Mutating a nanobody against a sigma-70 region 4 domain protein

The target was an RNA polymerase sigma-70 region 4 domain-containing protein.

Target sequence: MANQGASGVENADLPRTEWERLIDEWIFNERDRGILKRRLLDGITFERLAEEFDLSERHVKNIVYKGTDKIFKHI

Starting nanobody, numbered sequentially along the chain: QVQLVESGGGLVQAEGSLRLSCLVSGDIDFFDLAGWYRQAPGKQREFVARIFALGTTEYADSVRGRFTISKDNSKKTLYLQMGSLQPEDTAVYYCRLRLIKSYWGQGTQVTVSS

Predicted starting complex, target first:
Amino acid sequence: MANQGASGVENADLPRTEWERLIDEWIFNERDRGILKRRLLDGITFERLAEEFDLSERHVKNIVYKGTDKIFKHI
Amino acid sequence: QVQLVESGGGLVQAEGSLRLSCLVSGDIDFFDLAGWYRQAPGKQREFVARIFALGTTEYADSVRGRFTISKDNSKKTLYLQMGSLQPEDTAVYYCRLRLIKSYWGQGTQVTVSS
């Protein structure tokens, strides 16, 4: 099976608890963990997250993009 | 609900080019990990290309240097520019958007004749 080299993860969705574990394992800042969990697990928009965490949308996007890319490189 | 619709497939001669598009619609405002996969008759679906949120790209070895993935977040569209096409590139091409759940398009047929 010549693809990304990921075990079964590339082709199958992980359960919510596995995503929570990955976020907790690779994202050390508690605020950033909260933002990522709300974005990735609950589908909250960047605009809403900016309001909830009192950050600019640009700052929220940066946190999410860096965090998501980091998590995806370890699966 | 989120829908992905591929377009741009068709019949092309070897060494030709095609540009695939994937329009994302629905209640989603961003791509985190987006990519293209393909499935030829009798084969398993295989990875072609992906683009990460910050713009980093990855390609299968078989297409590196010939294909280019890109996206336009404002148009909610993912692209695959395919050049130097060969008969072995013949397949149904699928776009994929991955958050916690994967969303797949219905596929677009690419047929490369010699």

All structures and binding effects here are computed estimates that only experiments could confirm.

Computationally, the binder carrying aspartate in place of Thr56 bound favorably compared with the starting design. This CDR2 threonine had made no lasting contact, whereas the aspartate lay against the target's Lys73 and formed a salt bridge with it. The binder's Phe52 also came to rest on that lysine. The new charge pair probably explained the gain, and this mutant became the reference, the design on which further mutations were made.

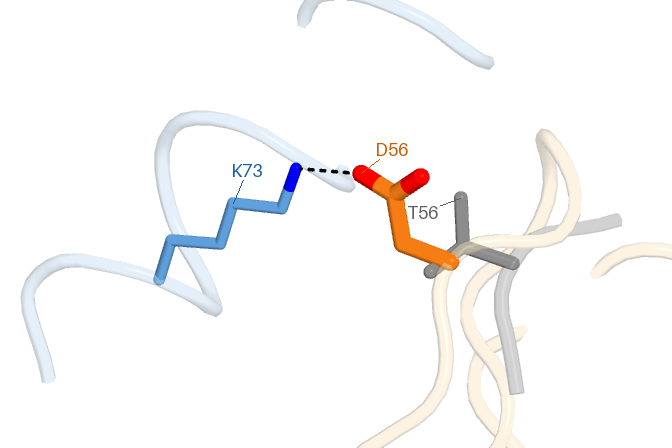
Aspartate (orange) in place of the binder's Thr56 (gray), with the target's Lys73 (blue). In every panel, a dashed line is a polar contact in that particular model; the text counts only contacts that most of the models share.

Methionine in place of Phe31, leucine in place of Phe52 and threonine in place of Lys101 together gave weaker computed binding. Binder positions 31 and 101 made little or no contact before or after, and Leu52 still met the target's Asp69, Phe72 and Lys73. An aromatic ring may have covered that patch better than leucine, but the three effects could not be separated.

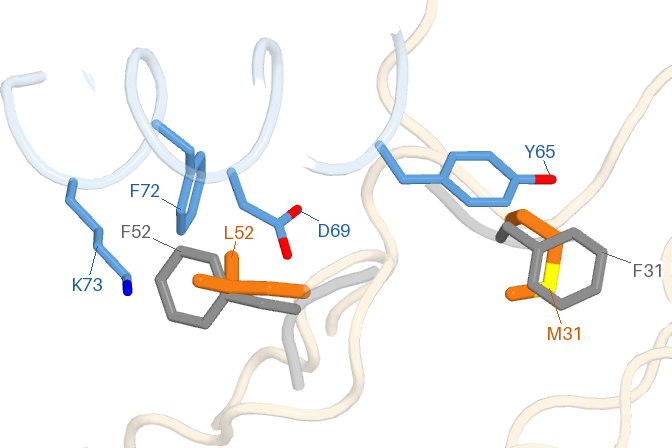
Leucine in place of Phe52 and methionine in place of Phe31, with target Tyr65, Asp69, Phe72 and Lys73.

With valine in place of Ile100, the binder was predicted to grip the target about as well as the reference. The CDR3 isoleucine had sat against the target's hydrophobic Trp19, Leu40 and Leu41. Valine, one carbon smaller, reached only Leu40, apparently at little cost. The reference kept its isoleucine.

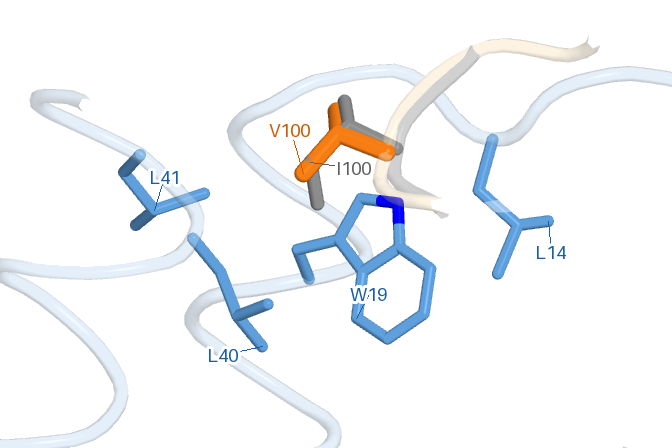
Valine in place of Ile100, with target Leu14, Trp19, Leu40 and Leu41.

Given lysine in place of Leu54 and arginine in place of both Leu99 and Ser102, the modelled binder fell far short of the reference and had no reliable placement on the target. Leu54 had rested on the target's Tyr65 and Lys66, Leu99 on its Leu40, and Ser102 had hydrogen bonded to its Asp13. Long, charged side chains were plausibly poor substitutes at these nonpolar or closely fitted sites.

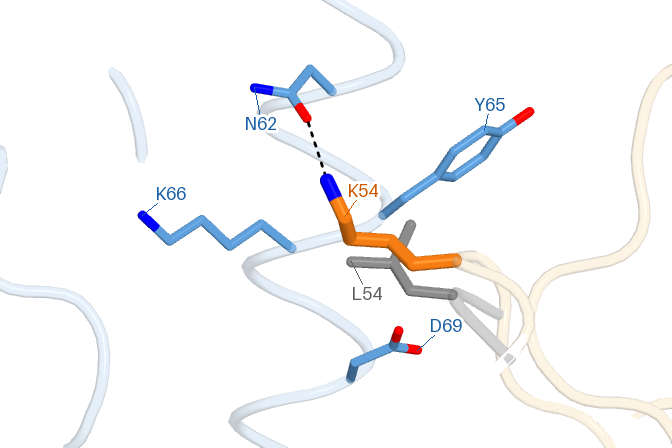
Lysine in place of Leu54, with target Asn62, Tyr65, Lys66 and Asp69.

In the mutant with threonine in place of Asp29, predicted binding was diminished. The CDR1 aspartate had formed a salt bridge with the target's Arg39, which the neutral threonine only grazed. Losing that charge pair was the likely cost.

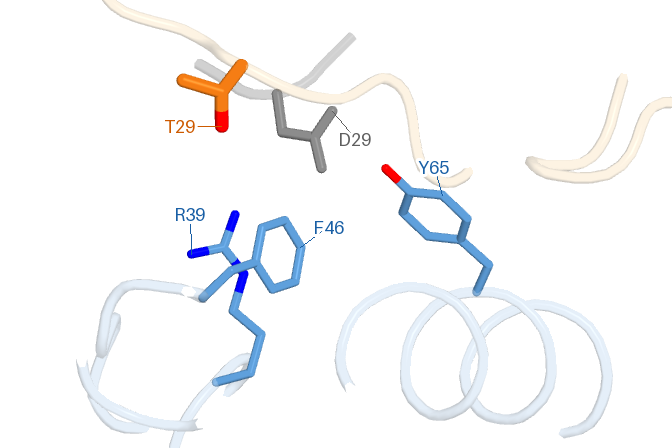
Threonine in place of Asp29, with target Arg39, Phe46 and Tyr65.

The binder carrying lysine in place of Asp56, valine in place of Ile100 and arginine in place of Lys101 was computed to bind far less favorably than the reference, and no trustworthy complex emerged. The valine had been tolerated alone, and Lys101 had only brushed the target's Asp13. Suspicion therefore fell on Lys56, which removed the salt bridge to the target's Lys73 and would have brought like charges together.

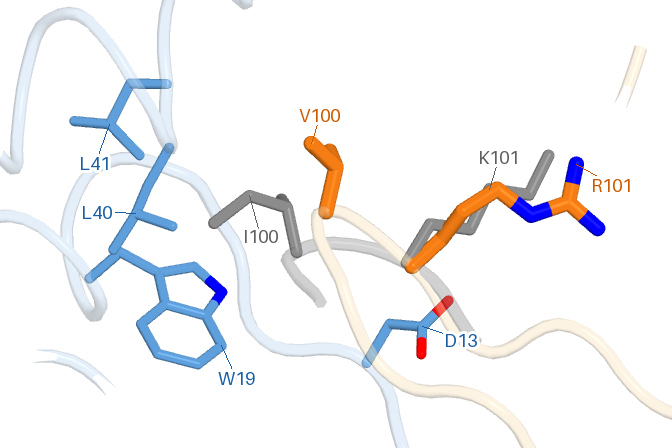
Valine in place of Ile100 and arginine in place of Lys101, laid onto the reference pose, with target Asp13, Trp19, Leu40 and Leu41.

For leucine in place of Phe52, lysine in place of Arg98 and methionine in place of Leu99, computed binding was far weaker and the binder's position uncertain. Arg98 had both lain against the target's Phe72 and hydrogen bonded to the backbone of its Ala12. Lysine kept the charge but lacked the flat guanidinium group. With the Phe52 ring also gone, packing around the target's Phe72 may have suffered, although the change at Leu99 could have contributed.

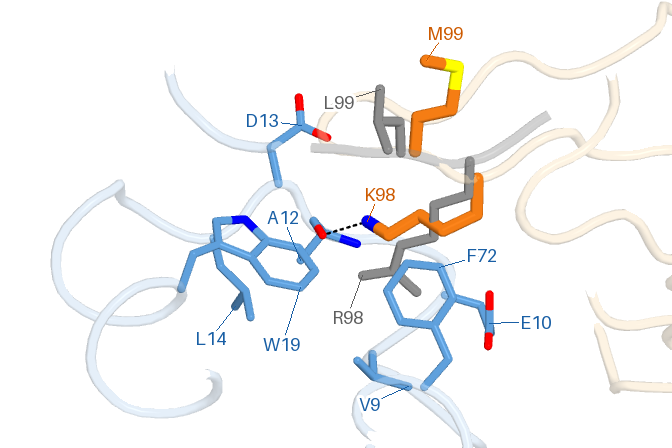
Lysine in place of Arg98 and methionine in place of Leu99, with target residues including Ala12, Trp19 and Phe72.

With isoleucine in place of Arg50, the modelled binder gripped the target less well. This CDR2 position traded a salt bridge with the target's Glu10 for nonpolar contact with its Phe72, and the binder shifted. Leu99 reached the target's Phe72 and Lys101 hydrogen bonded to its Leu41 backbone, but Arg98 left that phenylalanine and Ser102 lost a backbone hydrogen bond to the target's Asp13. The new contacts apparently did not repay the losses.

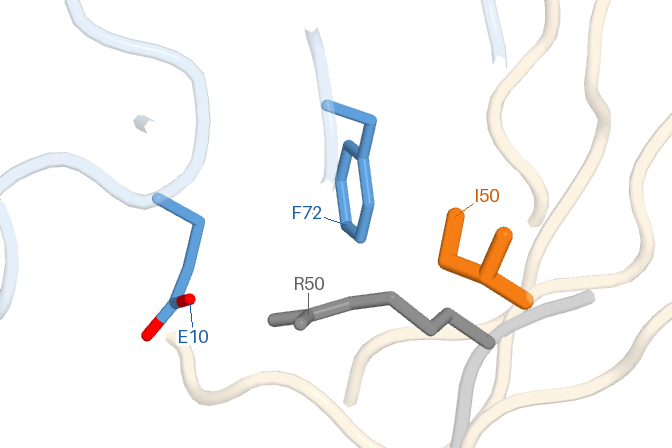
Isoleucine in place of Arg50, with target Glu10 and Phe72.

With asparagine in place of Leu99, valine in place of Ile100 and glycine in place of Lys101, the binder was predicted to match the reference. It moved on the target, position 99 leaving the target's Leu40 to skim its Phe72, while Val100 held its Trp19 and Leu40. This stretch of CDR3 seemed forgiving, but the mutations were not kept.

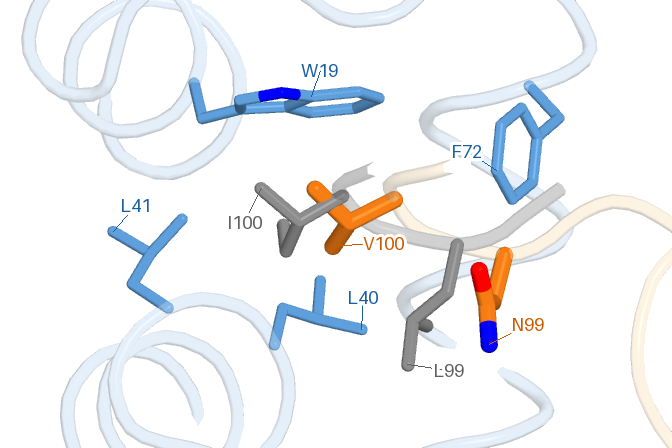
Valine in place of Ile100 and asparagine in place of Leu99, with target Trp19, Leu40, Leu41 and Phe72.

In the mutant with methionine in place of Phe31, valine in place of Ile100 and arginine in place of Lys101, predicted binding was preserved. Position 31 still had no steady partner, Val100 retained the target's Leu40, and Arg101 only brushed its Asp13 despite their opposite charges. The reference was unchanged.

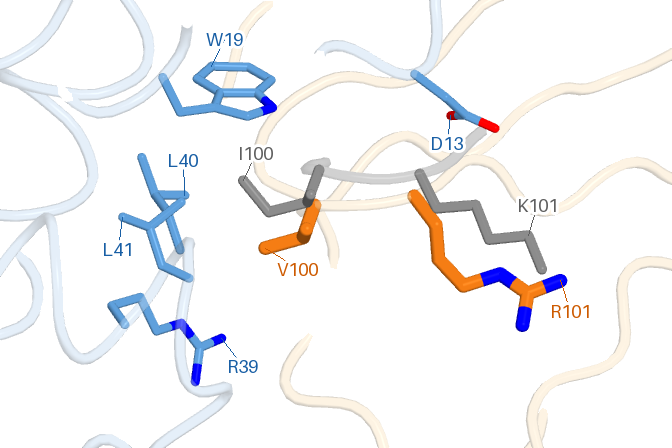
Valine in place of Ile100 and arginine in place of Lys101, with target Asp13, Trp19, Arg39, Leu40 and Leu41.

Computationally, the binder carrying valine in place of Phe31, glycine in place of Phe52 and serine in place of Arg98 bound very unfavorably compared with the reference, without a well-defined pose. Phe52 and Arg98 had both pressed on the target's Phe72, and such small replacements presumably left that ring poorly covered.

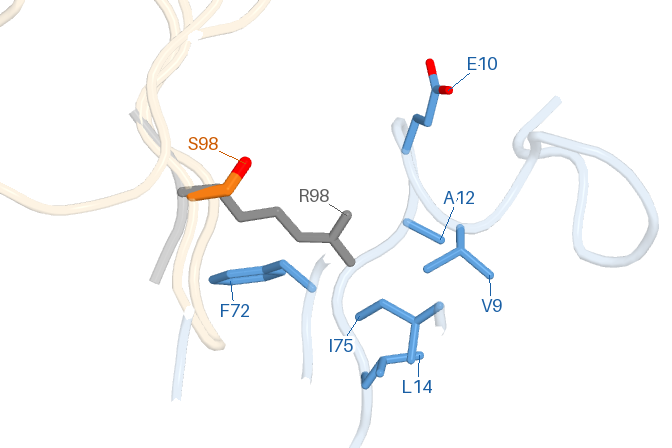
Serine in place of Arg98, laid onto the reference pose, with target residues including Glu10, Ala12 and Phe72.

Leucine in place of Asp32 gave tighter computed binding. The CDR1 aspartate had had no stable partner, while leucine settled against the target's Tyr65. A nonpolar side chain probably suited that aromatic surface better than a carboxylate, which is costly to remove from water. This mutant became the reference, carrying both Leu32 and Asp56.

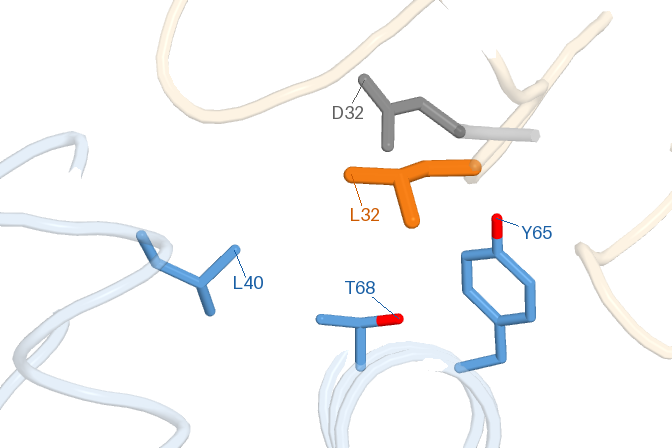
Leucine in place of Asp32, with target Leu40, Tyr65 and Thr68.

With isoleucine in place of Phe30, the binder's predicted grip was about the same. This CDR1 position lost its contact with the target's Tyr65, while neighbouring Asp29 recovered its salt bridge to the target's Arg39, which had lapsed in the reference. The two effects may have cancelled, and the mutation was not retained.

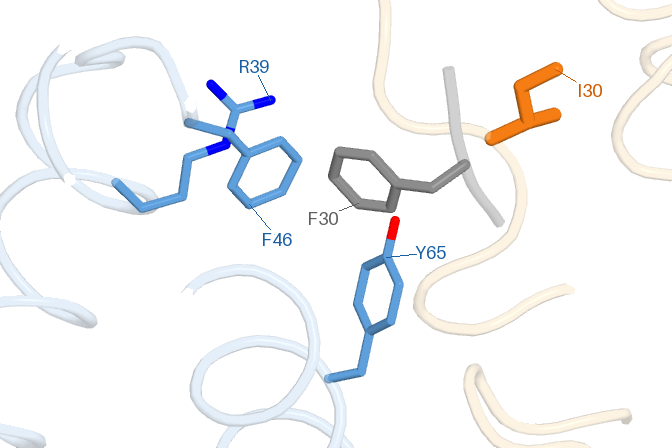
Isoleucine in place of Phe30, with target Arg39, Phe46 and Tyr65.

With arginine in place of Ala53, the modelled binder underperformed the reference by a wide margin. This CDR2 residue still touched the target's Tyr65 and kept its backbone hydrogen bond to the target's Asp69, against which the binder's Leu54 now also packed. The binder's Leu32, however, lost its hold on the tyrosine. The bulky arginine may have crowded a site better suited to alanine.

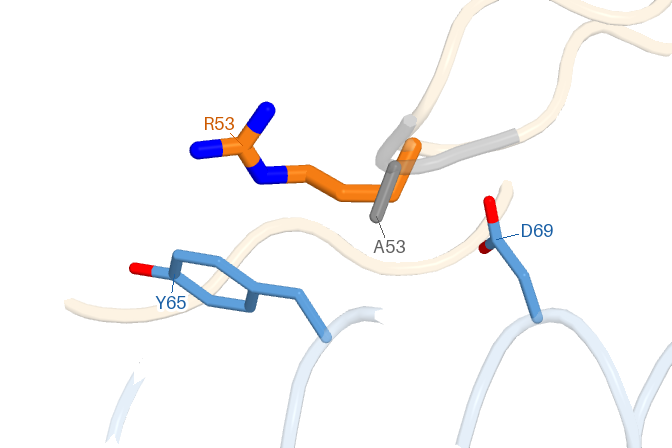
Arginine in place of Ala53, with target Tyr65 and Asp69.

In the mutant with tyrosine in place of Phe52, asparagine in place of Leu99 and valine in place of Ile100, predicted binding was enhanced. Tyr52 covered the same target residues as phenylalanine, position 99 remained peripheral, and Val100 kept the target's Trp19 and Leu40 while giving up its Leu41. Apart from the binder's Asp29 pairing again with the target's Arg39, the contacts offered little explanation. All three mutations passed into the new reference.

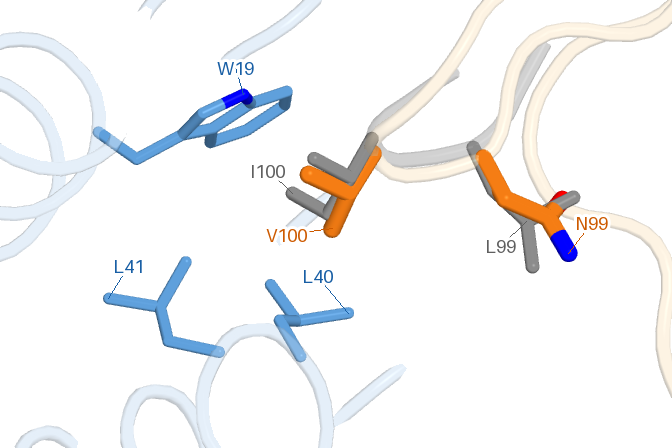
Valine in place of Ile100 and asparagine in place of Leu99, with target Trp19, Leu40 and Leu41.

The binder carrying glutamate in place of Tyr52 was computed to bind much less favorably than the reference and could not be placed with confidence. The ring had spanned the target's Asp69, Phe72 and Lys73. Glutamate removed that broad surface and would have put a negative charge near the aspartate, which probably outweighed any attraction to the lysine.

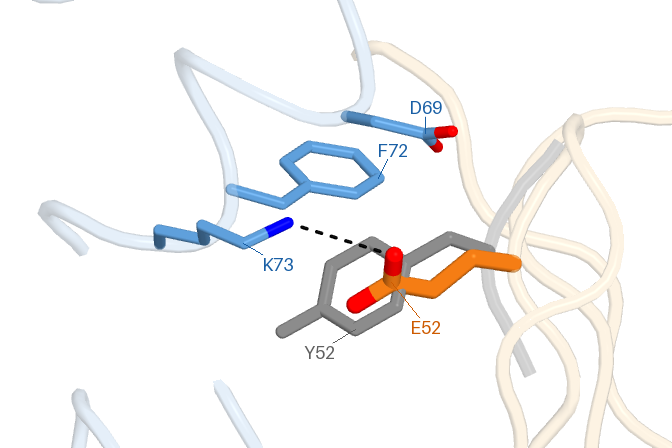
Glutamate in place of Tyr52, with target Asp69, Phe72 and Lys73.

Arginine in place of Tyr52, serine in place of Asp56 and lysine in place of Arg98 gave far weaker computed binding, with no dependable pose. Together they altered two partners of the target's Phe72 and removed the salt bridge to its Lys73. Any of these could have contributed.

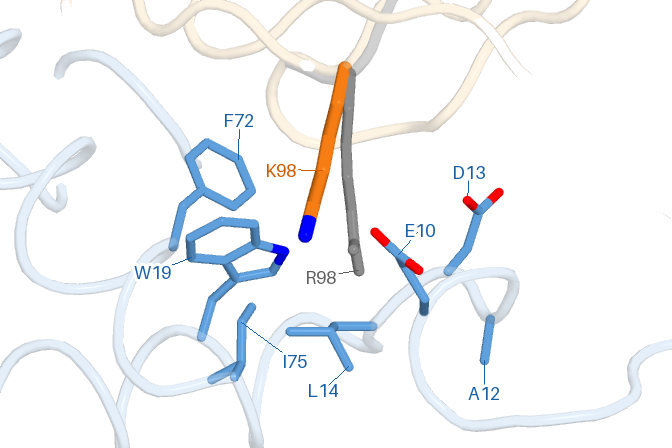
Lysine in place of Arg98, laid onto the reference pose, with target residues including Glu10, Ala12 and Phe72.

With leucine in place of Phe30, methionine in place of Phe31 and phenylalanine in place of Tyr52, the binder was predicted to grip the target better. Leu30 kept the target's Phe46 and also reached its Arg39, Met31 made no steady contact, and Phe52 had the same partners as tyrosine. In CDR3, Arg96 exchanged a hydrogen bond to the target's Asn11 backbone for a salt bridge with its Glu10, while Arg98 and Ser102 lost hydrogen bonds to the target's Ala12 and Asp13. No single mutation could be credited, and the whole mutant became the reference.

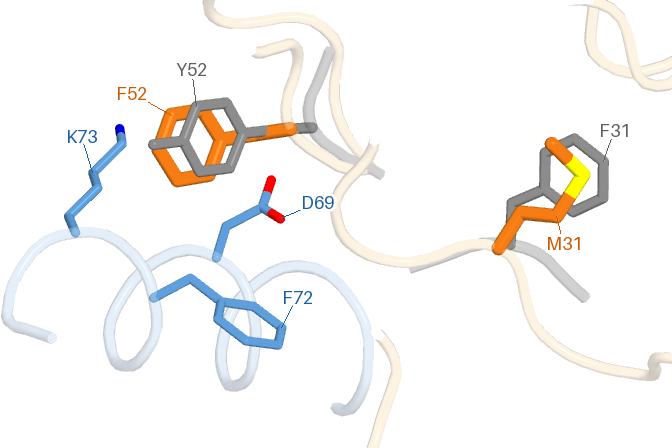
Phenylalanine in place of Tyr52 and methionine in place of Phe31, with target Asp69, Phe72 and Lys73.

With isoleucine in place of Leu33, the modelled binder fell far behind the reference. Ile33 kept the target's Phe72 and added its Asp69, but the binder shifted, pulling Leu30 off the target's Arg39 and Phe46, and Leu32 off its Phe72. Isoleucine branches closer to the backbone than leucine, which may have upset the seating of CDR1.

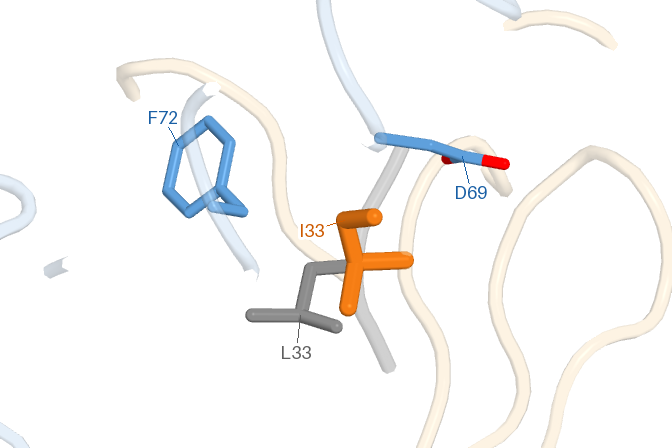
Isoleucine in place of Leu33, with target Asp69 and Phe72.

The best design overall differed from the start by Leu30, Met31, Leu32, Asp56, Asn99 and Val100. It was predicted to bind far better than the starting nanobody, through a confidently modelled interface.

Final sequence: QVQLVESGGGLVQAEGSLRLSCLVSGDIDLMLLAGWYRQAPGKQREFVARIFALGDTEYADSVRGRFTISKDNSKKTLYLQMGSLQPEDTAVYYCRLRNVKSYWGQGTQVTVSS

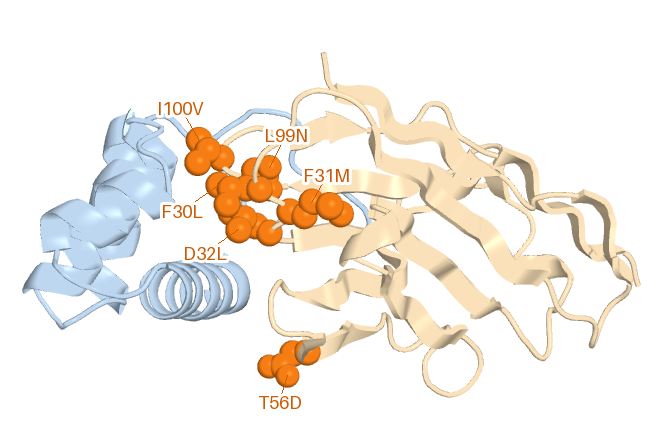
The final complex, with the target pale blue, the binder pale orange and side chains that differ from the start as orange spheres.

The predictions favored a binder that covered the target's helical face from Tyr65 to Lys73 with closely fitted, mostly nonpolar side chains: leucines at 32, 33 and 54, a small alanine at 53, and phenylalanine or tyrosine at 52. The backbone at binder positions 53 and 54 hydrogen bonded to the target's Asp69, and Arg98 helped cover its Phe72, although Leu54 and Arg98 were never mutated alone. Further packing came from isoleucine or valine at 100 against the target's Trp19 and Leu40, Leu30 against its Arg39 and Phe46, and framework Tyr37 against its Val9.

They also favored complementary polar groups, with aspartates at 29 and 56 facing the target's Arg39 and Lys73, and Ser102 hydrogen bonding to its Asp13. The target's Glu10 paired with arginine, Arg50 earlier on and Arg96 in the final model. Binder positions 31, 99 and 101 tolerated some variety. The changes to avoid, by these predictions, were removing the charge at 29 or 50, isoleucine at 33, a bulky arginine at 53, an acid or probably any nonaromatic residue at 52, and probably a positive charge at 56.